# Side-chain edits in a nanobody against a bacterial virulence factor domain

The site on this bacterial virulence factor domain-containing protein poses a problem of mixed chemistry. Aromatic and aliphatic side chains lie among acids, lysines and glutamines, spread over helices, strands and loops. A binder must cover the nonpolar surface while accommodating the polar groups around it. All structures and binding outcomes described here are computed, not measured.

Target sequence: MAHYQVLYWDDIPTQVKAWDEFDEAKVQLDPVFMERVDARAQKEGKIDSASYLGAFKWSDPQEREGEADDVADELKLELEAKYL

Starting nanobody: QVQLVESGGGLVQPGGSLRLSCAASGSTASVSVRGWYRQAPGKQRELVAHITQAGTAKYADSVKGRFTISRDNAKNTVYLQMNSLKPEDTAVYYCNEEYLPDVPPGETEPIIEESWGQGTQVTVSS

Structure prediction before any mutation:
């Protein structure tokens, strides 16, 4: 059983962090997601560093069966399939 | 903690060019914005340019068209190419990183931290 969190810029996912009692894993989503973040930040005028960085937030922790590494990779693929 | 080291400053004639480099080390940041600020004697430090992790740049109006910021994520290095330099560009140039450090599992609110280099002098004079 692993726990995981997703790093969002507003509603755009960018990273997954997962952990269990033994290990912690982080994976970055496809580079297109950060490109989308930048495009929306420019459109919304959140282009100074404080406004840009301040829109990032980790989701509440959730649980999934599996080891941290596998859960992180699985979540990355699911989020990419959902939004690419 | 992120450590930043600038290089590339010096003395140059008006119309000349310089390239500044800023290497970062010790970073475990989740996301960062890197930039260059400058401070002339008796003036406040001002933004020159910054660049996001994806490569989106923002420039001060006074340097647009003359300066270019770029980022090499593999080398953890940011560059500032300064062309058509003017005496008004004379200042100490500081590189900066604003970033989201890694936080303990379960935390939801990111903390924004920043690091500064020691500065490199740029002098534009005949």
């Amino acid at each position: 059983m692993a726990h995981y969190q997703v790093l969002y810029w507003d509603d755009i996912p960018t990273q997954v962090k997962a952990w269990d009692e033994f290990d912690e894993a982080k994976v970055q989503l496809d580079p297109v997601f950060m490109e989308r973040v930048d495009a929306r930040a420019q459109k919304e005028g959140k282009i100074d560093s404080a406004s840009y960085l301040g829109a990032f937030k980790w989701s509440d922790p959730q649980e999934r069966e599996g080891e941290a590494d596998d859960v992180a990779d699985e979540l990355k693929l699911e989020l990419e399939a959902k939004y690419l | 903690q992120v450590q930043l080291v600038e290089s590339g400053g010096g003395l140059v004639q008006p119309g000349g060019s310089l390239r500044l480099s800023c290497a970062a080390s010790g970073s475990t940041a989740s996301v960062s914005v890197r930039g260059w600020y400058r401070q002339a004697p008796g003036k406040q430090r001002e933004l020159v340019a910054h660049i996001t992790q994806a490569g989106t740049a923002k420039y001060a109006d006074s340097v647009k068209g003359r300066f270019t910021i770029s980022r090499d994520n593999a080398k953890n290095t940011v560059y500032l190419q300064m062309n058509s330099l003017k005496p008004e560009d004379t200042a100490v140039y500081y590189c900066n990183e604003e970033y989201l450090p890694d936080v303990p599992p379960g935390e939801t609110e990111p903390i924004i931290e920043e690091s500064w280099g020691q500065g490199t002098q740029v002098t534009v004079s005949s």

Numbering runs sequentially along each chain and follows no antibody scheme. Edits always refer to the binder, and each variant is built on the current lead, initially the starting nanobody. In that design, CDR1 (including V31 and V33) meets target Y52, L53 and F56, CDR2 (including H50 to K58) faces target M34, D38, Q42 and I47, and CDR3 (including E98 to I112) extends from target S49 across the strands.

## V33T+E107D+T108R

Carrying V33T+E107D+T108R, the nanobody is probably a weaker binder than the current lead. T33 hydrogen bonds to target S49, where valine made nonpolar contact, and still touches target Y52 and L53. D107 and R108 keep their backbone bonds to target Q5 and W58, and R108 adds a salt bridge to target D60. The new polar contacts bring no net benefit, perhaps because a hydroxyl at 33 is costly to bury.

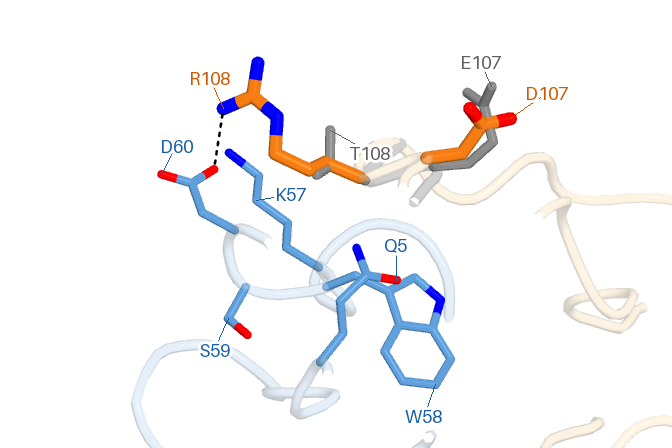
T108R and E107D near target Q5, W58 and D60, with old side chains gray, new ones orange and target residues blue. Throughout, dashed lines are the polar contacts of just the one model drawn; the discussion ignores those that don't recur across predictions.

## E98P+L100P+D102E

Introduced into this binder, E98P+L100P+D102E is a large predicted setback. In the lead, E98 hydrogen bonds to target S49, L100 rests on target L53 and F56, and D102 pairs with target K26. The variant cannot be placed reliably on the target, so its contacts are unknown. The prolines may distort CDR3 by restricting its backbone and removing amide hydrogens.

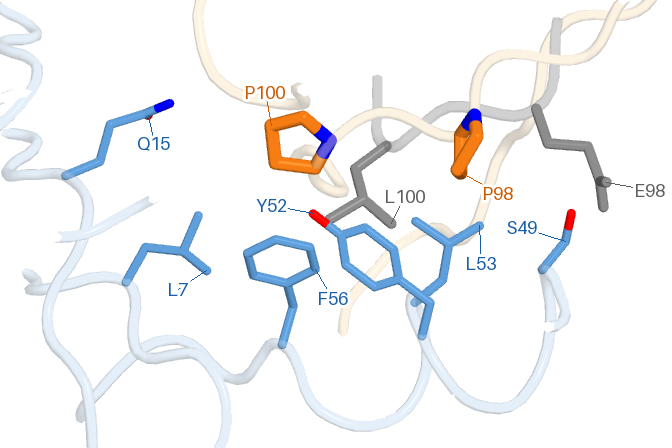
L100P and E98P with target S49, L53 and F56.

## V33F+A54Y+P104Q

The predicted affinity of V33F+A54Y+P104Q comes out far behind the current lead. F33 keeps valine's partners and adds target D48, Y54 meets target M34 as alanine did, and Q104 grazes target Q5 instead of K17. Binder V31 loses target L53. These modest shifts do not explain so large a decline.

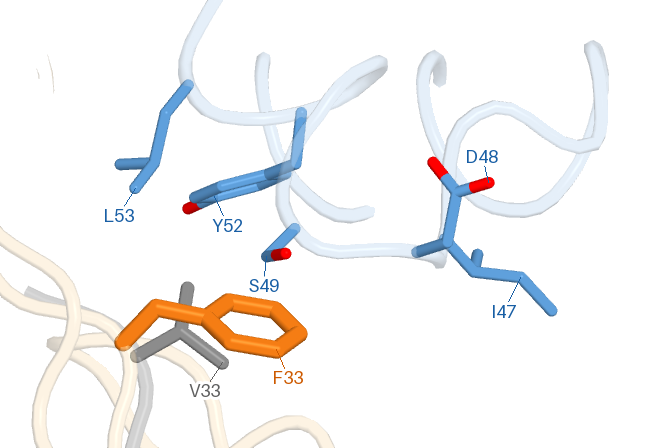
V33F with target D48, S49, Y52 and L53.

## T52V+T56N+Y99V

With T52V+T56N+Y99V in place, modelled binding is weaker than for the current lead. Both CDR2 threonines originally hydrogen bond to target D38. V52 gains contact with target I47 but has no hydroxyl, and N56 bonds to the backbone of D38 instead. V99 gives up a marginal contact with target L53. Leaving the D38 carboxylate covered but without its donors is a plausible cost.

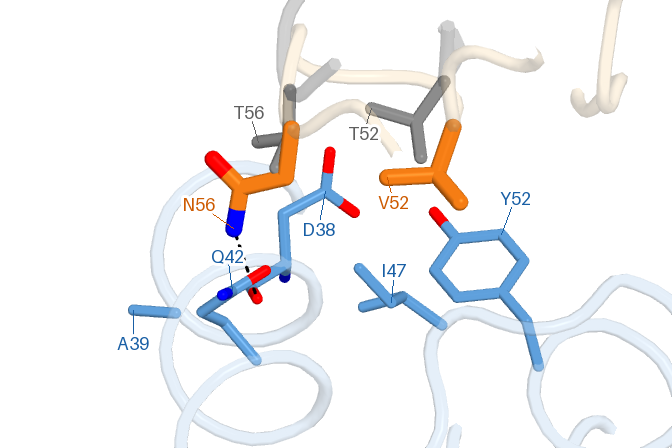
T56N and T52V with target D38, Q42, I47 and Y52.

## V31I+H50I+D102E

Predicted binding after V31I+H50I+D102E shows no clear movement from the current lead. I31 trades target L53 for M34 while retaining F56. I50 stays against target D48 but loses histidine's bond to the target I47 backbone, which therefore seems dispensable. E102 preserves the salt bridge to target K26, although it approaches the like charge of target E24.

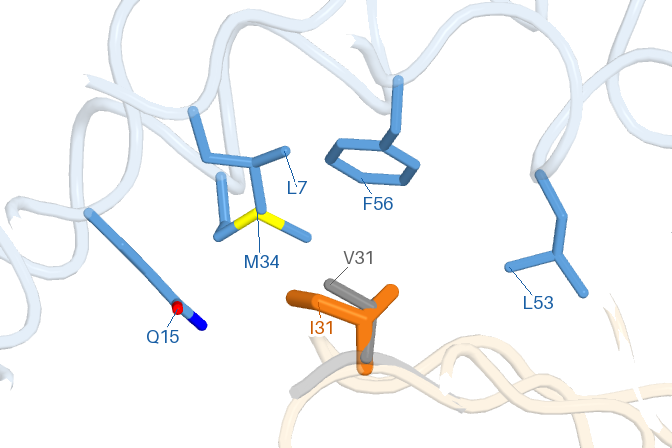
V31I with target M34, L53 and F56.

## H50Y+Y99F+L100W

The H50Y+Y99F+L100W variant is expected to bind more weakly than the current lead. Y50 keeps the bond to the target I47 backbone but leaves target D48 and S49, and F99 has no persistent partner. W100 lies against target W58, abandoning leucine's contacts with L53 and F56. Binder V31 also loses L53, so poorer coverage of this hydrophobic patch may contribute.

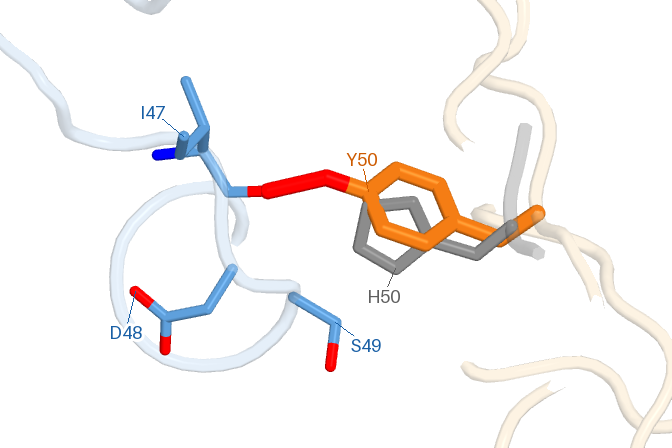
H50Y with target I47, D48 and S49.

## T56Y+L100M+E109F

Carrying T56Y+L100M+E109F, the nanobody is probably a much weaker binder than the current lead. Y56 still touches target D38 and Q42 but no longer hydrogen bonds to D38. M100 retains target F56 and loses L53, while F109 forfeits the salt bridge to target K57 without replacing it. Each edit removes an interaction, and their shares cannot be separated.

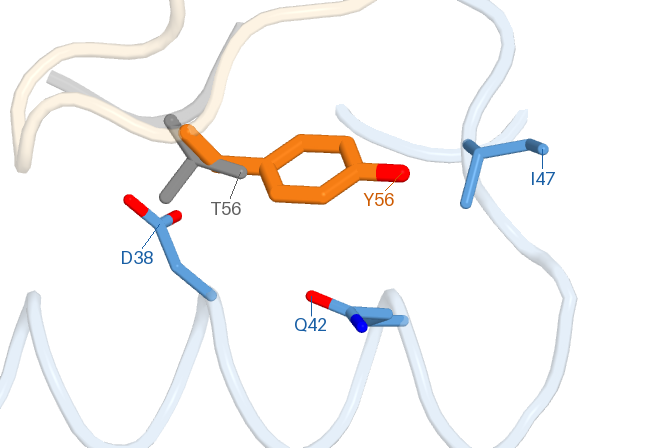
T56Y with target D38, Q42 and I47.

## T52E+T56N+P105K

Introduced together, T52E+T56N+P105K are a predicted setback for binding. E52 puts a carboxylate beside target D38, where threonine supplied a donor, and N56 bonds to target Q42 instead of D38. K105 keeps proline's contact with target W19 and reaches E24. Repulsion and lost hydroxyl bonds at D38 likely outweigh a new backbone bond to it from binder A54.

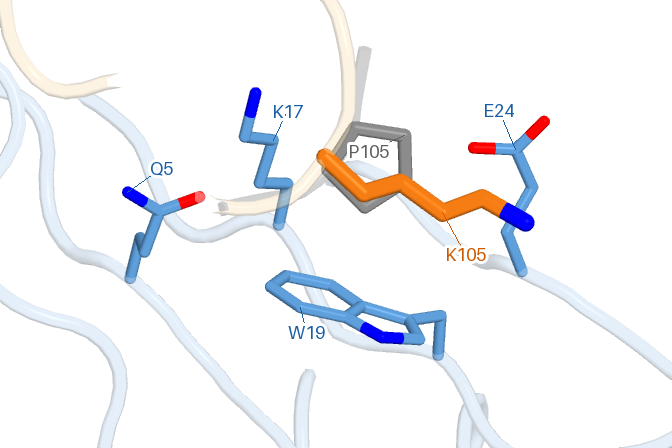
P105K with target W19 and E24.

## S30A+T108I+I112L

The computed affinity of S30A+T108I+I112L comes out about even with the current lead. A30 and I108 retain their bonds to target Q15 and W58, which use the binder backbone and so can survive a side-chain change. I108 also touches target D60, and L112 adds target A50 to its L53 contact, without evident benefit.

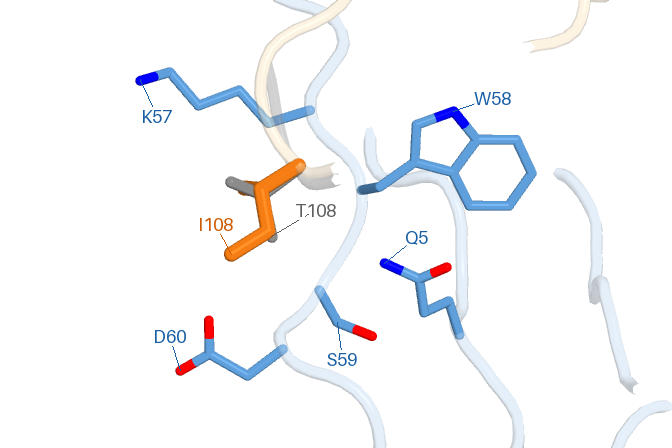
T108I with target W58, S59 and D60.

## D102N+G106A+E107G

With D102N+G106A+E107G in place, predicted binding is about the same as for the current lead. N102 exchanges the salt bridge to target K26 for a hydrogen bond to target K17, while still touching K26. Positions 106 and 107 lose their backbone bonds to target Q5, and binder L100 loses target L53. None of these interactions appears essential on this background.

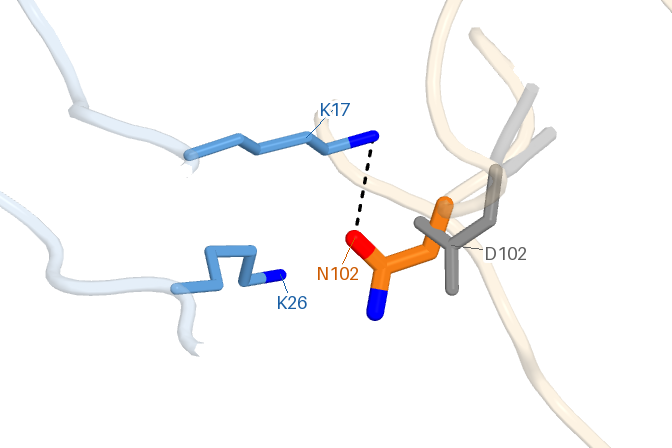
D102N with target K17 and K26.

## P105S+G106T+T108V

Modelled binding after P105S+G106T+T108V moves neither up nor down from the current lead. S105 leaves target W19 and takes over the backbone bond to target Q5 that position 106 loses. V108 preserves the backbone pairing with target W58. Binder V31 and L100 lose target L53 while binder P110 gains F56, suggesting that the loop can resettle at little cost.

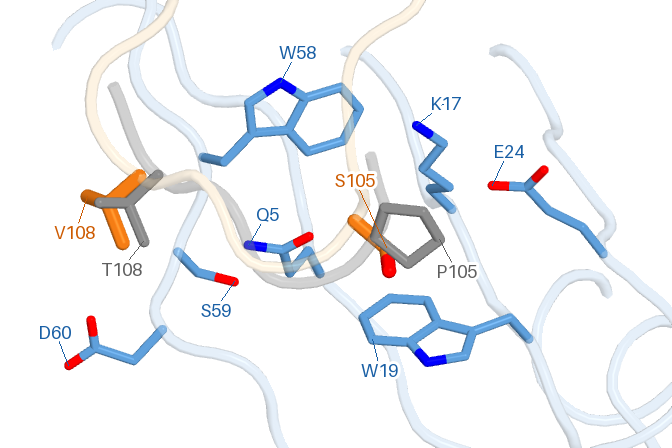
T108V and P105S with target Q5, W19 and W58.

## V33N+Y99S+P104S

The V33N+Y99S+P104S variant is predicted to bind more weakly than the current lead. N33 keeps only target Y52, losing S49 and L53, and binder H50 loses its hold on target I47 and D48. The serines merely graze target L53 and K17, like their predecessors. As with T33, a polar group may suit this largely nonpolar spot poorly.

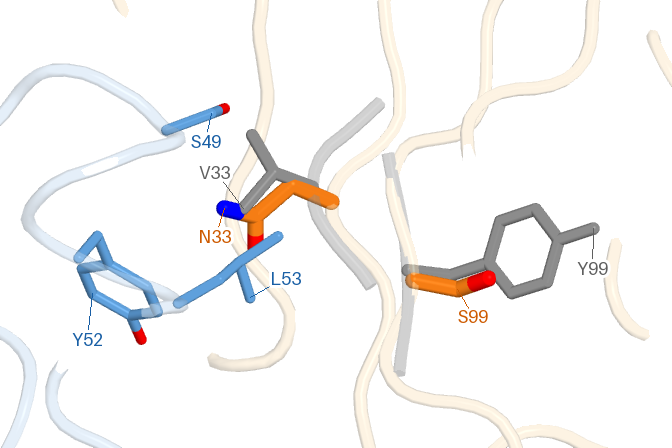
V33N and Y99S with target S49, Y52 and L53.

## T56Y+E98W+T108V

Carrying T56Y+E98W+T108V, the design is probably a weaker binder than the current lead. Y56 hydrogen bonds to target Q42 in place of D38. W98 lies against target S49 and A50 without glutamate's hydrogen bond, and V108 here loses the backbone pairing with target W58. Since T108V was tolerated earlier, the other edits are likelier causes.

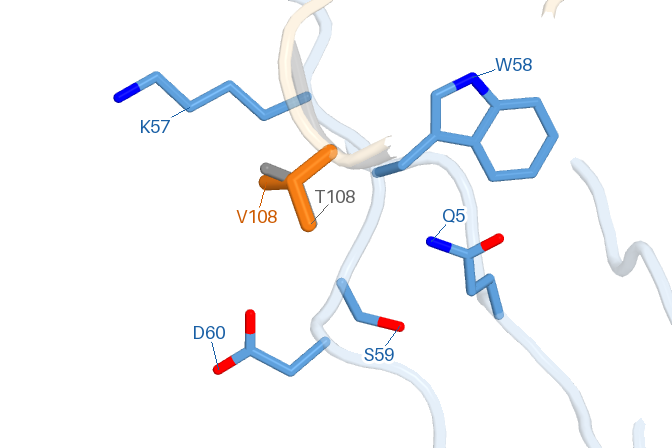
T108V with target Q5, W58, S59 and D60.

## T56V+P104Y+P105V

Introduced into this binder, T56V+P104Y+P105V is a large predicted setback. V56 matches threonine's shape and still touches target D38 and Q42, but cannot donate a hydrogen bond. Y104 gains a backbone bond to target K17, and V105 extends from target W19 to K17 and E24. The missing hydroxyl is again suspect, although replacing both prolines may also loosen CDR3.

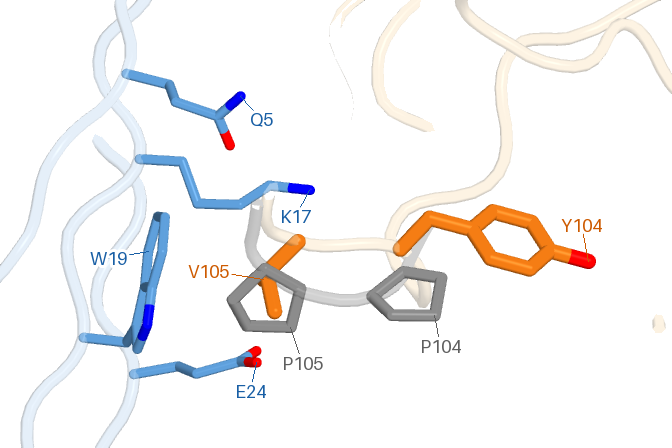
P105V and P104Y with target K17, W19 and E24.

## V33F+P105T+P110L

The predicted affinity of V33F+P105T+P110L comes out level with the current lead. F33 keeps target S49, Y52 and L53, though binder H50 loses target I47 and D48. T105 retains target W19 and adds E24, and L110 sits against target F56, K57 and W58, where proline made only glancing contact. Phenylalanine can thus fit at 33, so the earlier decline with V33F may stem from A54Y or P104Q.

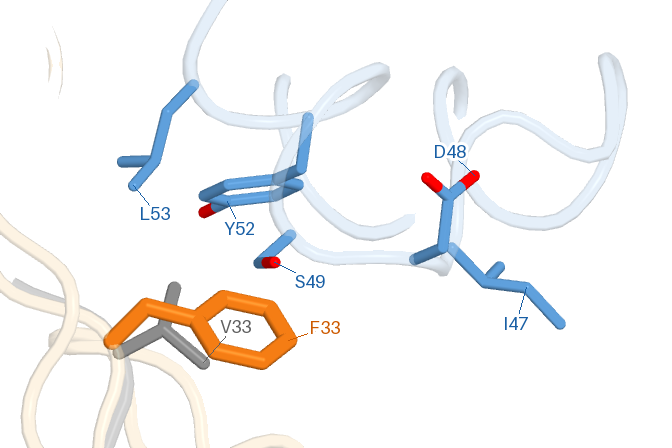
V33F with target S49, Y52 and L53.

## G55H+K58Y+E98K

With G55H+K58Y+E98K in place, predicted binding is stronger than for the current lead. Y58 keeps lysine's contact with target I47 and adds Q42, plausibly because its ring offers a broader surface. K98 touches target S49 without the former hydrogen bond, and its charge may suit this acidic target. H55 has no lasting contact, where glycine grazed target D38. No edit is isolated, and all three pass into the new lead.

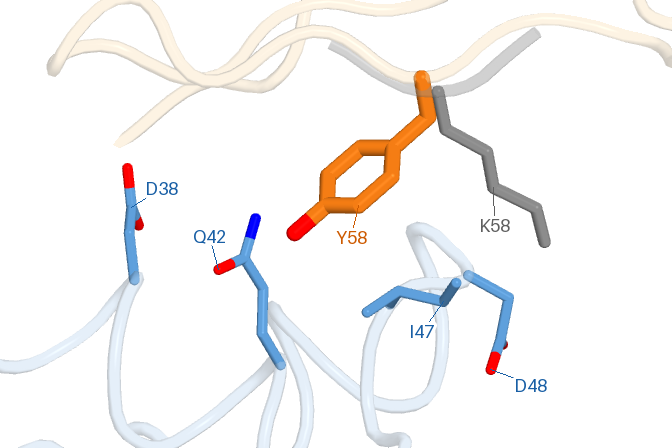
K58Y with target Q42 and I47.

## V31I+Y58F+E107T

Computed binding after V31I+Y58F+E107T stays about where it is for the current lead, which is retained. I31 again exchanges target L53 for M34, and T107 keeps the backbone bond to target Q5. F58 covers target Q42 and I47 as tyrosine does, suggesting that the ring matters more than its hydroxyl.

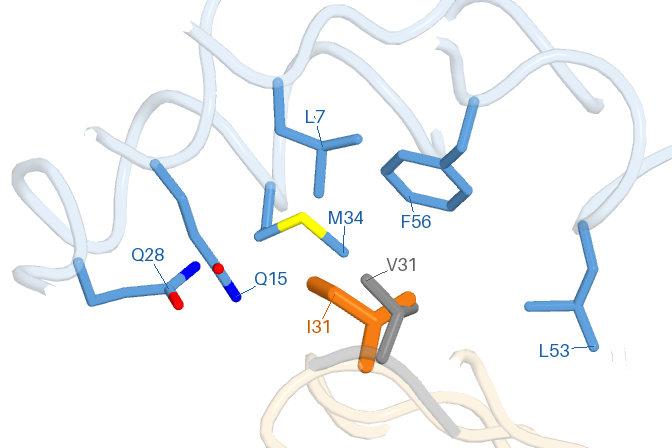
V31I with target M34, L53 and F56.

## H55G+P101A+E109R

The H55G+P101A+E109R variant is expected to bind more strongly than the current lead, and replaces it. None of the new residues holds a persistent target contact, and R109 gives up the salt bridge to target K57. Elsewhere, binder L100 gains target L7 and binder P110 gains target F56. Removing the proline at 101 may let CDR3 settle onto these hydrophobic residues, and the added positive charge may help, but both explanations are inferences.

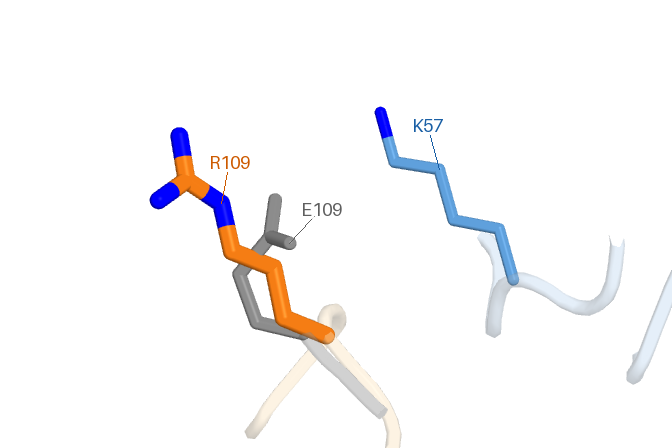
E109R with target K57.

## Q53N+E107T+I111V

Carrying Q53N+E107T+I111V, the nanobody is probably no different a binder from the current lead, which stands. Positions 53 and 111 make no sustained target contact before or after editing. T107 retains the backbone bond to target Q5, which does not require glutamate's side chain.

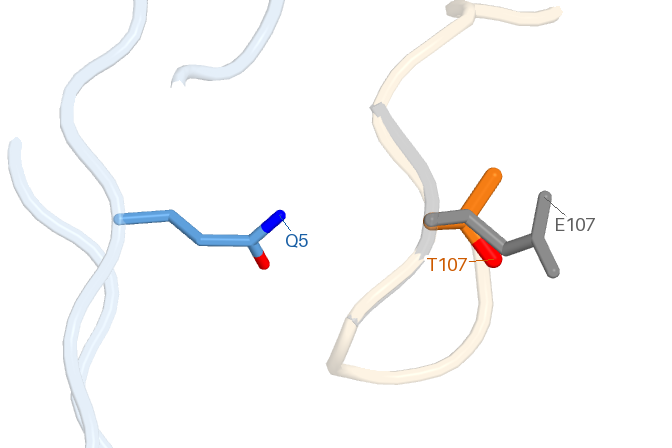
E107T with target Q5.

## What the predictions favor at this site

The best design overall carries K58Y+E98K+P101A+E109R, with glycine restored at 55. It is predicted to bind better than the starting nanobody, and its interface is modelled with confidence.

Final nanobody: QVQLVESGGGLVQPGGSLRLSCAASGSTASVSVRGWYRQAPGKQRELVAHITQAGTAYYADSVKGRFTISRDNAKNTVYLQMNSLKPEDTAVYYCNEKYLADVPPGETRPIIEESWGQGTQVTVSS

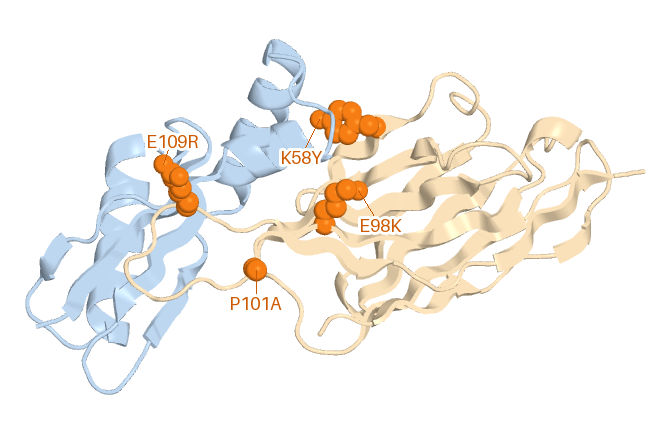
The final complex, with the target pale blue, the binder pale orange and side chains that differ from the start as orange spheres.

The most consistent preference is for small hydroxyl donors at binder positions 52 and 56, facing target D38. Every variant replacing either threonine is predicted to bind less well, although each carries other edits too.

The hydrophobic patch around target Y52, L53 and F56 favors nonpolar partners: valine or isoleucine at 31, valine or possibly phenylalanine at 33, leucine at 100, and isoleucine or leucine at 112. An aromatic ring at 58 suits target Q42 and I47.

Binder positions 103 and 106 to 108 engage target K17, Q5 and W58 through the backbone, and 105 to 108 accept several side chains. The salt bridges to target K26 and K57 appear dispensable, while both predicted improvements include an exchange of glutamate for a basic residue, at 98 and 109.

The predictions argue against an acid or a lost donor beside target D38, polar residues at 33, and prolines at 98 and 100. Replacements of binder Y99, L100 or P104 appear only in weaker-predicted variants, so these residues are best retained, even though their individual contributions remain unresolved.